How does a small protein grip a surface that mixes exposed aromatic rings with charged side chains and bare backbone? It has to cover the greasy patches while supplying partners for the polar groups it takes away from water. That is the problem posed by our target, a GNAT family acetyltransferase from Butyrivibrio.

Target sequence: MDDNIQDVRPIQKHTFFNFNHYNYGEAFFGSYKGMRYRLARDPLANVIFIPVDQRGEAKLVATVWPEPYAYGQTDPSKMTSCEFEFSEDGFDQAVSWFNDQYEQRIDEWNSDHSVLD

Starting minibinder, 91 residues: MKSMEEYAEELEKIKDAEELLKRIREVLIEKARLSGKDTAPVDDMVAFLMGQYEKIKEGKKKGEEGTDEMFERLLEFAVIMFKSHWEYYSQ

Predicted structure:
């Protein structure tokens, strides 16, 4: 049976909104069943101080890490990051990457987590 | 709880960045708890915005131009991030 597995991913694309959300310099922080994550423009140094059309070159940086600590309190050695092009295509790739990280490392995220089918 | 729009209207009237971020945190923490979701993303978002506010304050102390406009942009951006996280916690 060829079910379309791309229609059913653990973390849906709309959870990250859309690329334009990040084009306006937002960083988004969330979590999914033990996996905490961040998607953000890099660099952030000029994000809200200059007009969008003058902010220069950037990347989308996706980062994941396990509970229980927040982004700023987690040992960097426990963080995994990947850079993507700052574009619609890069955004789609980042969403896919978050799902890959969840699915491929599910034992790490599900330590004390409730079992889900 | 009130609607997101009602909270956003309240938040748009707050012109002090620290007061605004404190109120945003209060509302989103309650929303996250009612939804049974991890509250850590709220504190991460507030820390991010507080960091931007501190940069603007340092620039103002140095006499840099445009800091009042930067404060206005920060306040607008904070409400946008409030709405984004409200939507996240409503999923």
């Amino acid at each position: 049976m060829d079910d379309n597995i791309q229609d059913v991913r653990p973390i849906q694309k709309h959870t990250f909104f859309n690329f334009n959300h990040y084009n306006y310099g937002e960083a988004f922080f969330g979590s999914y069943k033990g996996m905490r994550y961040r998607l953000a423009r890099d660099p952030l140094a000029n994000v809200i101080f200059i007009p969008v059309d003058q902010r220069g070159e950037a990347k989308l940086v996706a980062t994941v890490w396990p509970e229980p600590y927040a982004y700023g309190q987690t040992d960097p050695s426990k963080m995994t990051s990947c850079e993507f092009e700052f574009s619609e295509d890069g955004f789609d790739q980042a969403v896919s990457w978050f799902n890959d990280q969840y699915e491929q490392r599910i034992d790490e995220w599900n330590s004390d987590h409730s079992v889900l089918d | 709880m009130k609607s997101m729009e009602e909270y956003a209207e309240e938040l748009e009237k707050i012109k002090d960045a620290e007061e605004l971020l404190k109120r945003i945190r209060e509302v989103l923490i309650e929303k996250a708890r009612l939804s049974g979701k991890d509250t850590a993303p709220v504190d991460d978002m507030v820390a991010f915005l507080m960091g931007q506010y501190e940069k603007i304050k340092e620039g103002k102390k140095k006499g840099e131009e445009g800091t009042d406009e930067m404060f206005e942009r920060l306040l607008e951006f904070a409400v946008i991030m409030f709405k984004s996280h409200w939507e996240y916690y409503s999923q």

Every structure here is a computer model, and every effect on binding is predicted from those models rather than measured. Each design mutates the incumbent, the best binder so far, and its mutations carry forward only if it takes over. Residues are the binder's unless marked as the target's.

## Design 1: position 48

What happens when F48E trades a ring on helix 3 for an acid?

Result: Predicted affinity rises, and this becomes the incumbent. F48 lies against target A27, F29 and L44. Glutamate keeps the contact with target F29 and adds a salt bridge to target R38, which probably repays the lost packing.

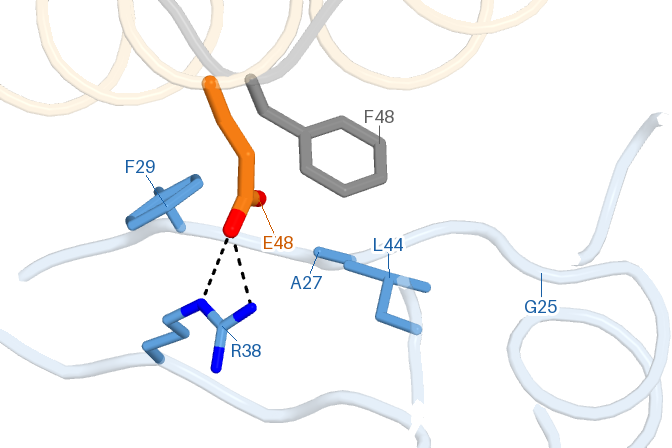
F48E near target F29, R38 and L44, with the old side chain gray, the new one orange and target residues blue. In every panel, a dashed line is a polar contact in that particular model; some don't hold up in repeat predictions, and the text doesn't count them.

## Design 2: positions 44 and 85

How do a longer acid and a nonpolar ring, D44E/H85F, fare?

Result: The design comes out far behind in the prediction. D44 nestles against target F29, A70 and Y71 and hydrogen-bonds to that tyrosine's backbone, while H85 bonds to the backbone of target F29. The variant cannot be placed reliably, leaving its contacts unknown.

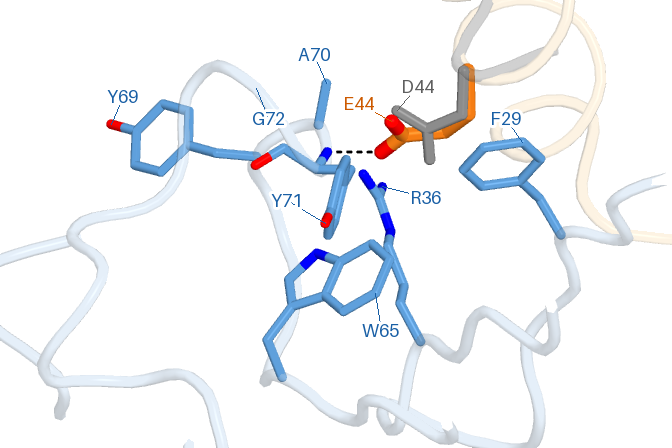
D44E beside target F29, A70 and Y71.

## Design 3: along helix 4

What does L74A/I80V/E87Q/Y88F do?

Result: The modelled interaction gets weaker. F88 still covers target T15, F28 and G30 but lacks the hydroxyl that bonds to the backbone of target S31. Q87 only grazes target F17, and positions 74 and 80 remain peripheral. The missing bond is a plausible cause, though it is not isolated.

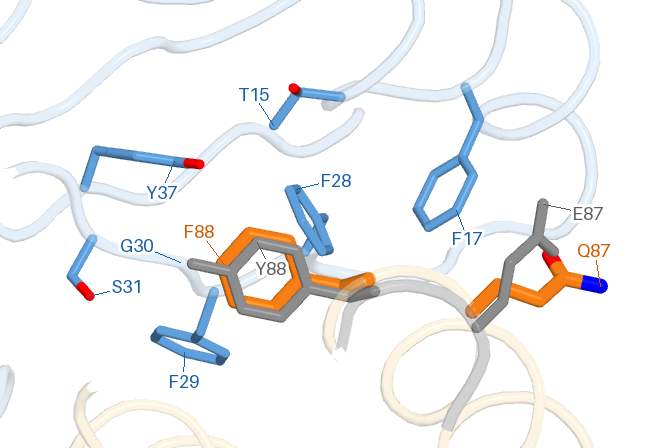
Y88F and E87Q with target F17, F28 and S31.

## Design 4: across two helices

Does D44F/Q52I/F77T/S84R help or hurt?

Result: It is strongly disfavored by the calculation, and no dependable complex emerges. It replaces D44, with its backbone bond, F77, which rests on target E26 and I48, and S84, which hydrogen-bonds to target E26. The blame cannot be divided here.

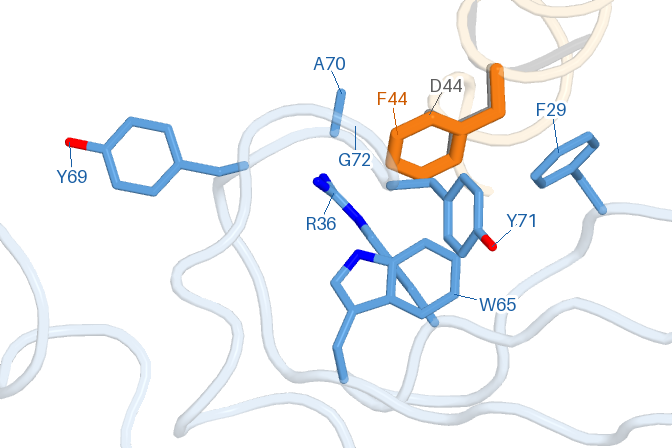
D44F overlaid on the earlier pose, near target F29, W65 and Y71.

## Design 5: positions 87 and 88

What if E87Y/Y88R shifts the tyrosine back one place?

Result: Predicted affinity falls sharply. Y87 meets target F17 as glutamate does. R88 keeps target F28 and the bond to target S31 but loses target T15 and G30, and Q91 loses its bond to target T15. Arginine seems a poor substitute for a flat ring.

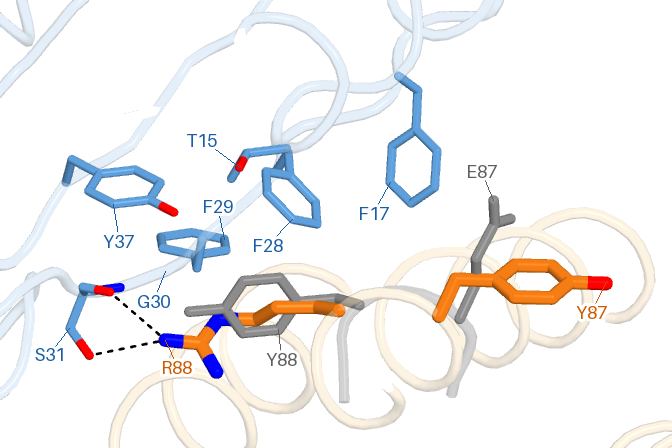
Y88R and E87Y with target T15, F17 and F28.

## Design 6: a ring at 44

How does D44F behave alone?

Result: It is predicted to diminish binding greatly, leaving no trustworthy pose. Phenylalanine's side chain cannot hydrogen-bond to the backbone of target Y71, and it may be too bulky for the space aspartate fills.

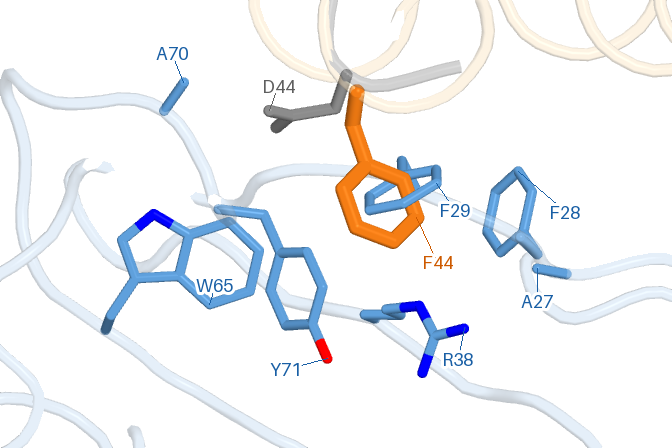
D44F superimposed on the earlier pose, beside target F29, A70 and Y71.

## Design 7: positions 38 and 88

What follows when D38E/Y88L lengthens a loop acid and removes a ring?

Result: The pair comes out behind in the prediction. E38 gains a bond to the backbone of target K33 but gives up the salt bridge to target R36, which D44 takes over. L88 gains target F17 while losing target G30 and the bond to target S31. Either trade could be responsible.

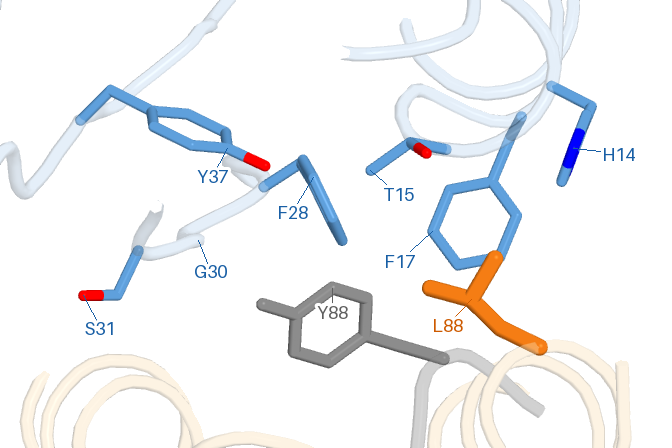
Y88L among target T15, F17, F28 and S31.

## Design 8: proline and company

Where does D44P/I56L/E87D/Q91S land?

Result: The modelled interaction gets much weaker, and the binder's placement becomes uncertain. Proline cannot supply the side-chain bond of D44 and may distort helix 3. The other mutations alter residues touching target F49, F17 and T15, so they may contribute.

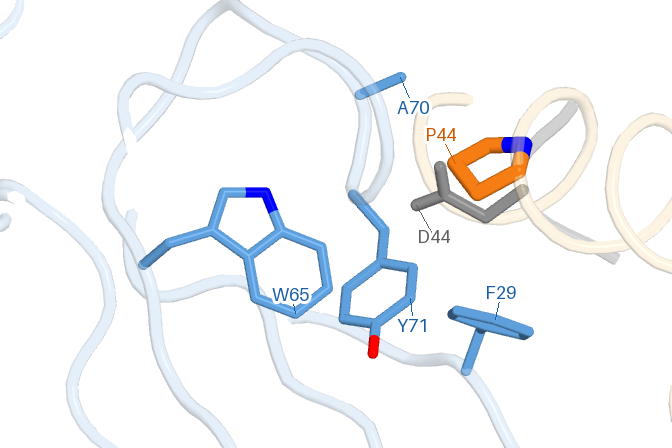
D44P laid onto the earlier pose, with target F29, A70 and Y71.

## Design 9: position 84

Does the more hydrophobic S84I suit the nearby rings?

Result: The calculation heavily disfavors it. Serine touches target F17 and bonds to target E26; isoleucine loses that bond but adds target H21 and F28. Perhaps a side chain branched so near the backbone sits awkwardly here despite its wider contact.

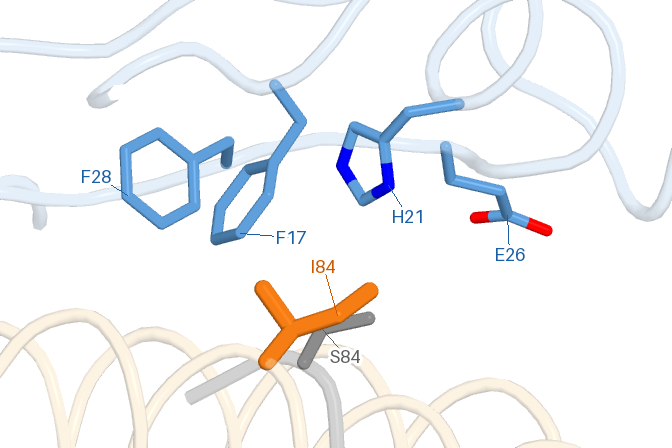
S84I with target F17, H21, E26 and F28.

## Design 10: positions 55 and 84

What about a charge reversal with an amide, K55E/S84N?

Result: Predicted affinity rises greatly, giving a new incumbent. Like serine, N84 touches target F17 and bonds to target E26. Position 55 merely brushes target A45 before and target N46 after, and Q91 gains packing against target T15. These small shifts do not explain so large a gain.

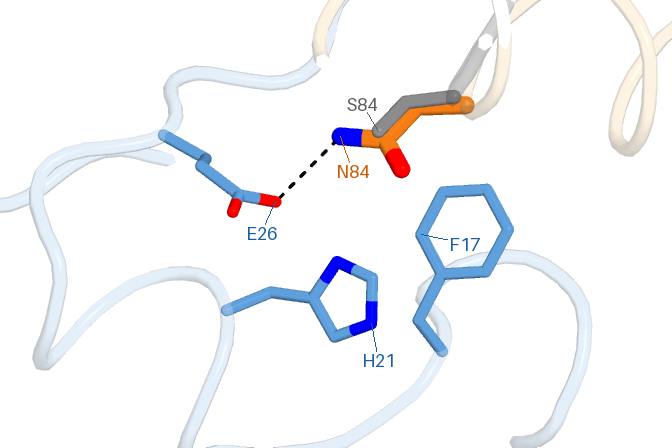
S84N beside target F17, H21 and E26.

## Design 11: helices 3 and 4

How is D44M/E55Q/F77Y/I80K received?

Result: It finishes far behind in the prediction, without a credible docked arrangement. In the incumbent, F77 and I80 both lean on target E26. Losing the bond from D44 to target Y71 is again a suspect, among several changes.

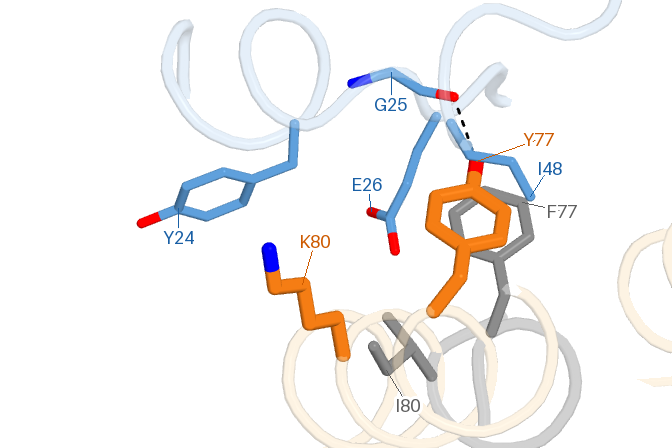
F77Y and I80K near target G25, E26 and I48.

## Design 12: position 70

Does swapping one hydrophobe for another, M70I, matter?

Result: The modelled interaction gets far weaker. Both side chains contact target F49. Elsewhere some contacts appear, while F77 loses target G25 and Q91 stops resting on target T15. The contacts offer no clear explanation.

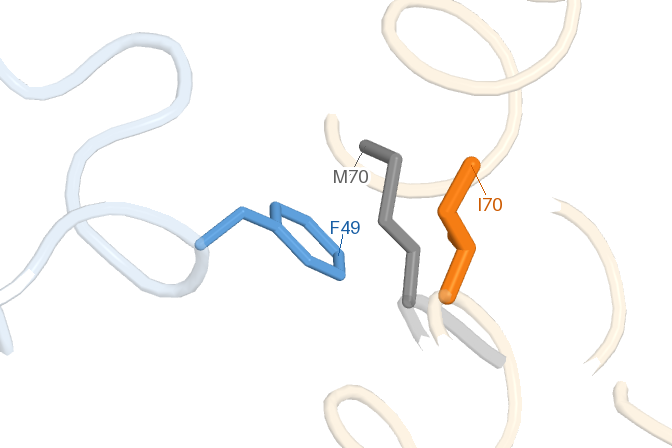
M70I next to target F49.

## Design 13: the face of helix 4

What comes of F77H/N84M/H85M/Q91N?

Result: The set is predicted to boost binding and becomes the incumbent. M84 gives up the bond to target E26 and spreads across target F17, H21 and F28. M85 keeps target F28 without the backbone bond to target F29, H77 keeps target E26 and I48, and N91 makes no lasting contact. Flexible methionine may fit the rings better than isoleucine does at 84, but no single mutation can take the credit.

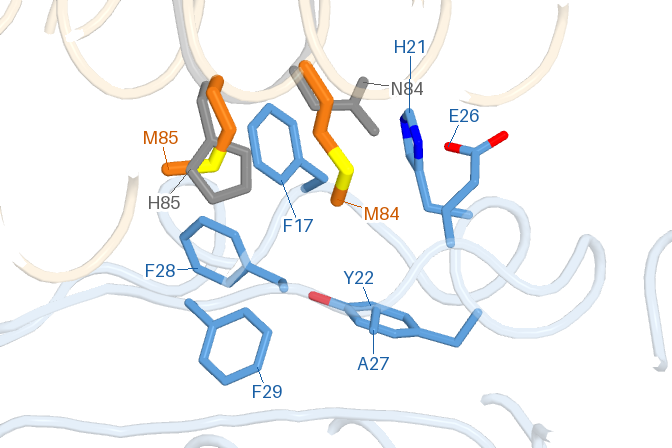
N84M and H85M with target F17, H21 and F28.

## Design 14: positions 44 and 84

What do a large ring and a branched chain, D44W/M84I, bring?

Result: Predicted affinity falls steeply, and no reliable pose is found. Tryptophan removes the acid that bonds to target Y71, while isoleucine, already disfavored at 84, replaces the methionine covering the target's rings.

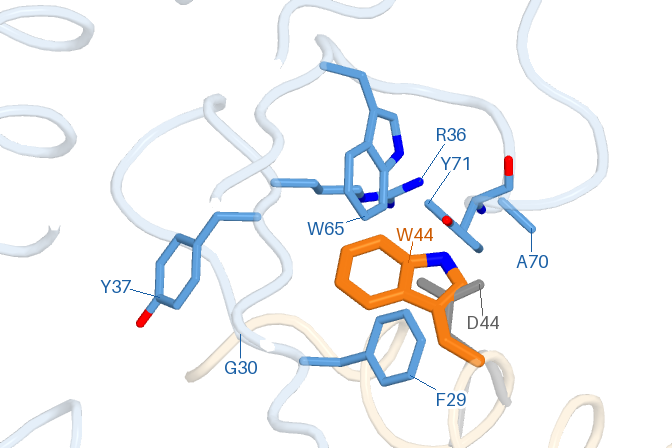
D44W overlaid on the earlier pose, near target F29, W65 and Y71.

## Design 15: tryptophan and company

Which way does A40I/L74A/E87Q/Y88W go?

Result: It is strongly disfavored by the calculation. I40 adds target A70, A74 meets target F49, and Q87 keeps target F17. W88 spreads more widely but bonds to target Y37 instead of the backbone of target S31. That exchange may be costly, as may I80 losing target E26.

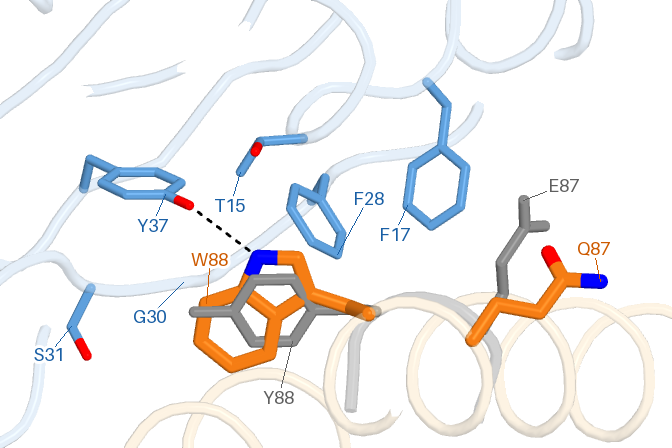
Y88W and E87Q with target F17, S31 and Y37.

## Design 16: position 88

How does a smaller polar ring, Y88H, compare?

Result: It is predicted to diminish binding severely. Histidine retains target F28 but loses target T15, G30 and the bond to target S31, and I80 slips off target E26. This lone mutation suggests that tyrosine's reach matters.

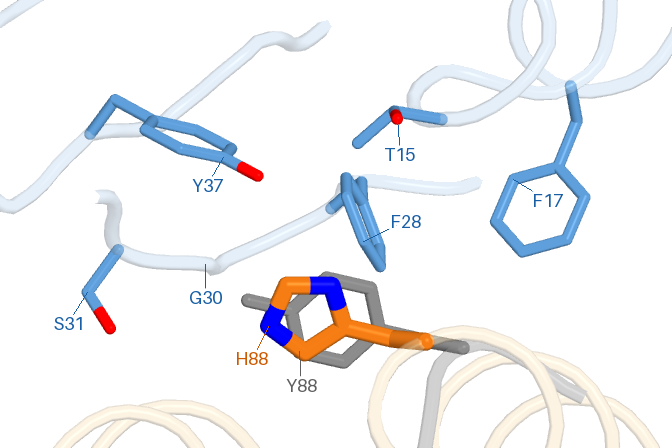
Y88H among target T15, F28, G30 and S31.

## Design 17: rings and branches

What is the effect of A40Y/E48Y/M81I/M85V?

Result: The modelled interaction gets much weaker, with no well-defined complex. Tyrosine cannot reproduce the salt bridge from E48 to target R38, a likely cost. The residues resting on target R36, E26 and F28 change too.

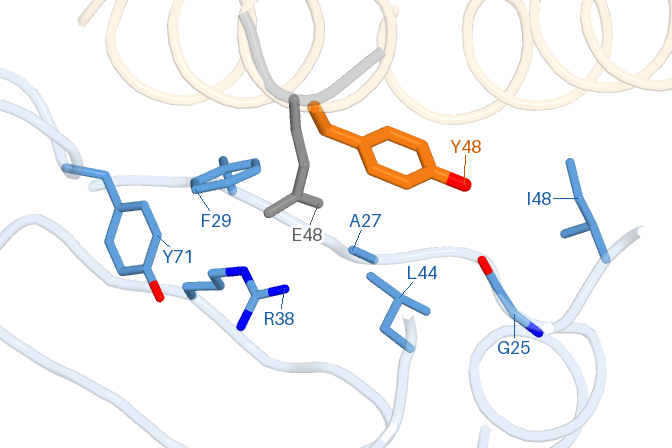
E48Y superimposed on the earlier pose, with target F29 and R38.

## Design 18: positions 60 to 85

How does K60M/M70I/H77R/M85F fare?

Result: It comes out far behind in the prediction. R77 trades packing on target E26 and I48 for a bond to the backbone of target G25. F85 adds target F29, M84 loses target F28, and position 60 stays out of steady contact. M70I, costly alone earlier, may account for much of the drop.

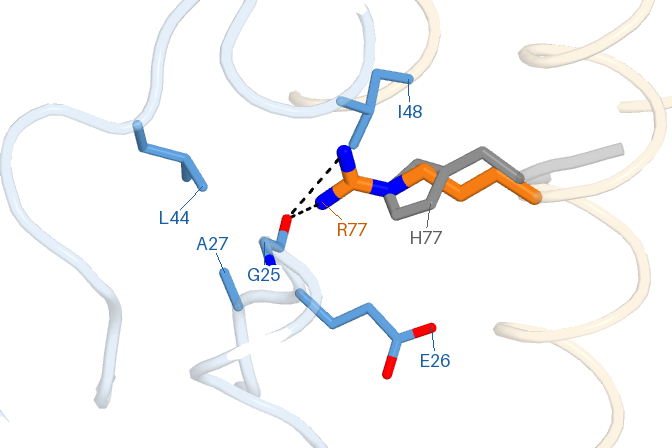
H77R near target G25, E26 and I48.

## Design 19: positions 45 and 88

What happens when M45E/Y88R introduces opposite charges?

Result: Predicted affinity falls sharply, and the binder cannot be docked with confidence. M45 only grazes target F29, whereas Y88 both packs and hydrogen-bonds, so losing the tyrosine is the likelier cause.

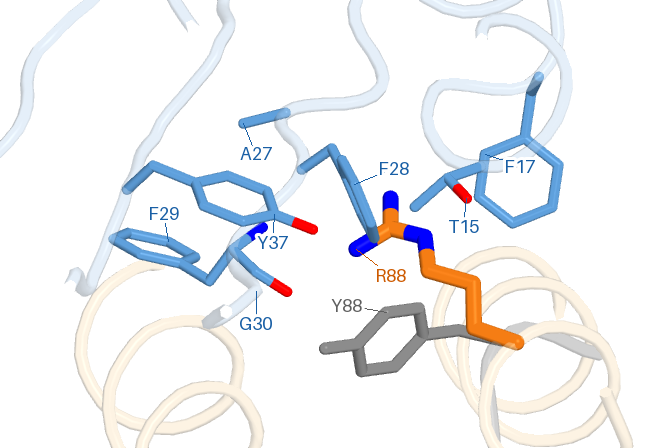
Y88R laid onto the earlier pose, beside target T15, F28 and G30.

## What the target wants

The best binder is design 13, which carries F48E/K55E/F77H/S84M/H85M/Q91N relative to the start. It comes out far ahead of the start in the prediction, with a confidently modelled interface.

Final sequence: MKSMEEYAEELEKIKDAEELLKRIREVLIEKARLSGKDTAPVDDMVAELMGQYEEIKEGKKKGEEGTDEMFERLLEHAVIMFKMMWEYYSN

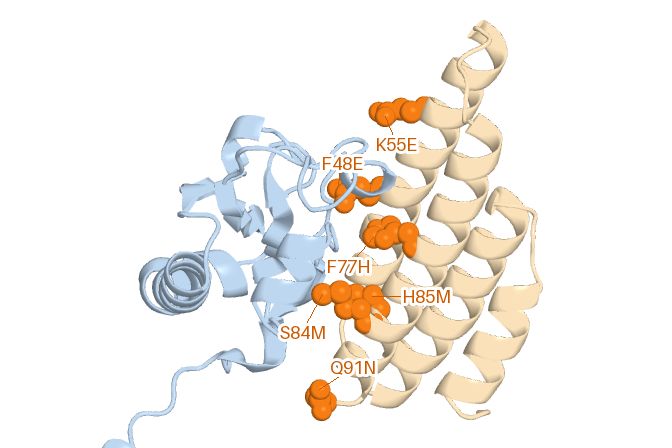
The whole final complex, with the target pale blue, the binder pale orange and side chains that differ from the start as orange spheres.

Above all, the predictions favor a short acid at 44 and tyrosine at 88. Each combines packing with a hydrogen bond to the backbone, at target Y71 and target S31 respectively, and every design replacing either falls behind. They also favor acids facing the target's arginines: D38 at target R36 and E48 at target R38.

Around these, the favored design lays flexible methionines on rings: M70 on target F49, M84 across target F17, H21 and F28, and M85 on target F28. Asparagine also appears to suit 84, though support for it, like that for E55, H77, M84, M85 and N91, comes only from combined mutations.

The calculations argue against isoleucine at 70 or 84, bulky hydrophobes at 44, and even close aromatic relatives of tyrosine at 88. On this surface, touching more of the target does not by itself raise predicted affinity.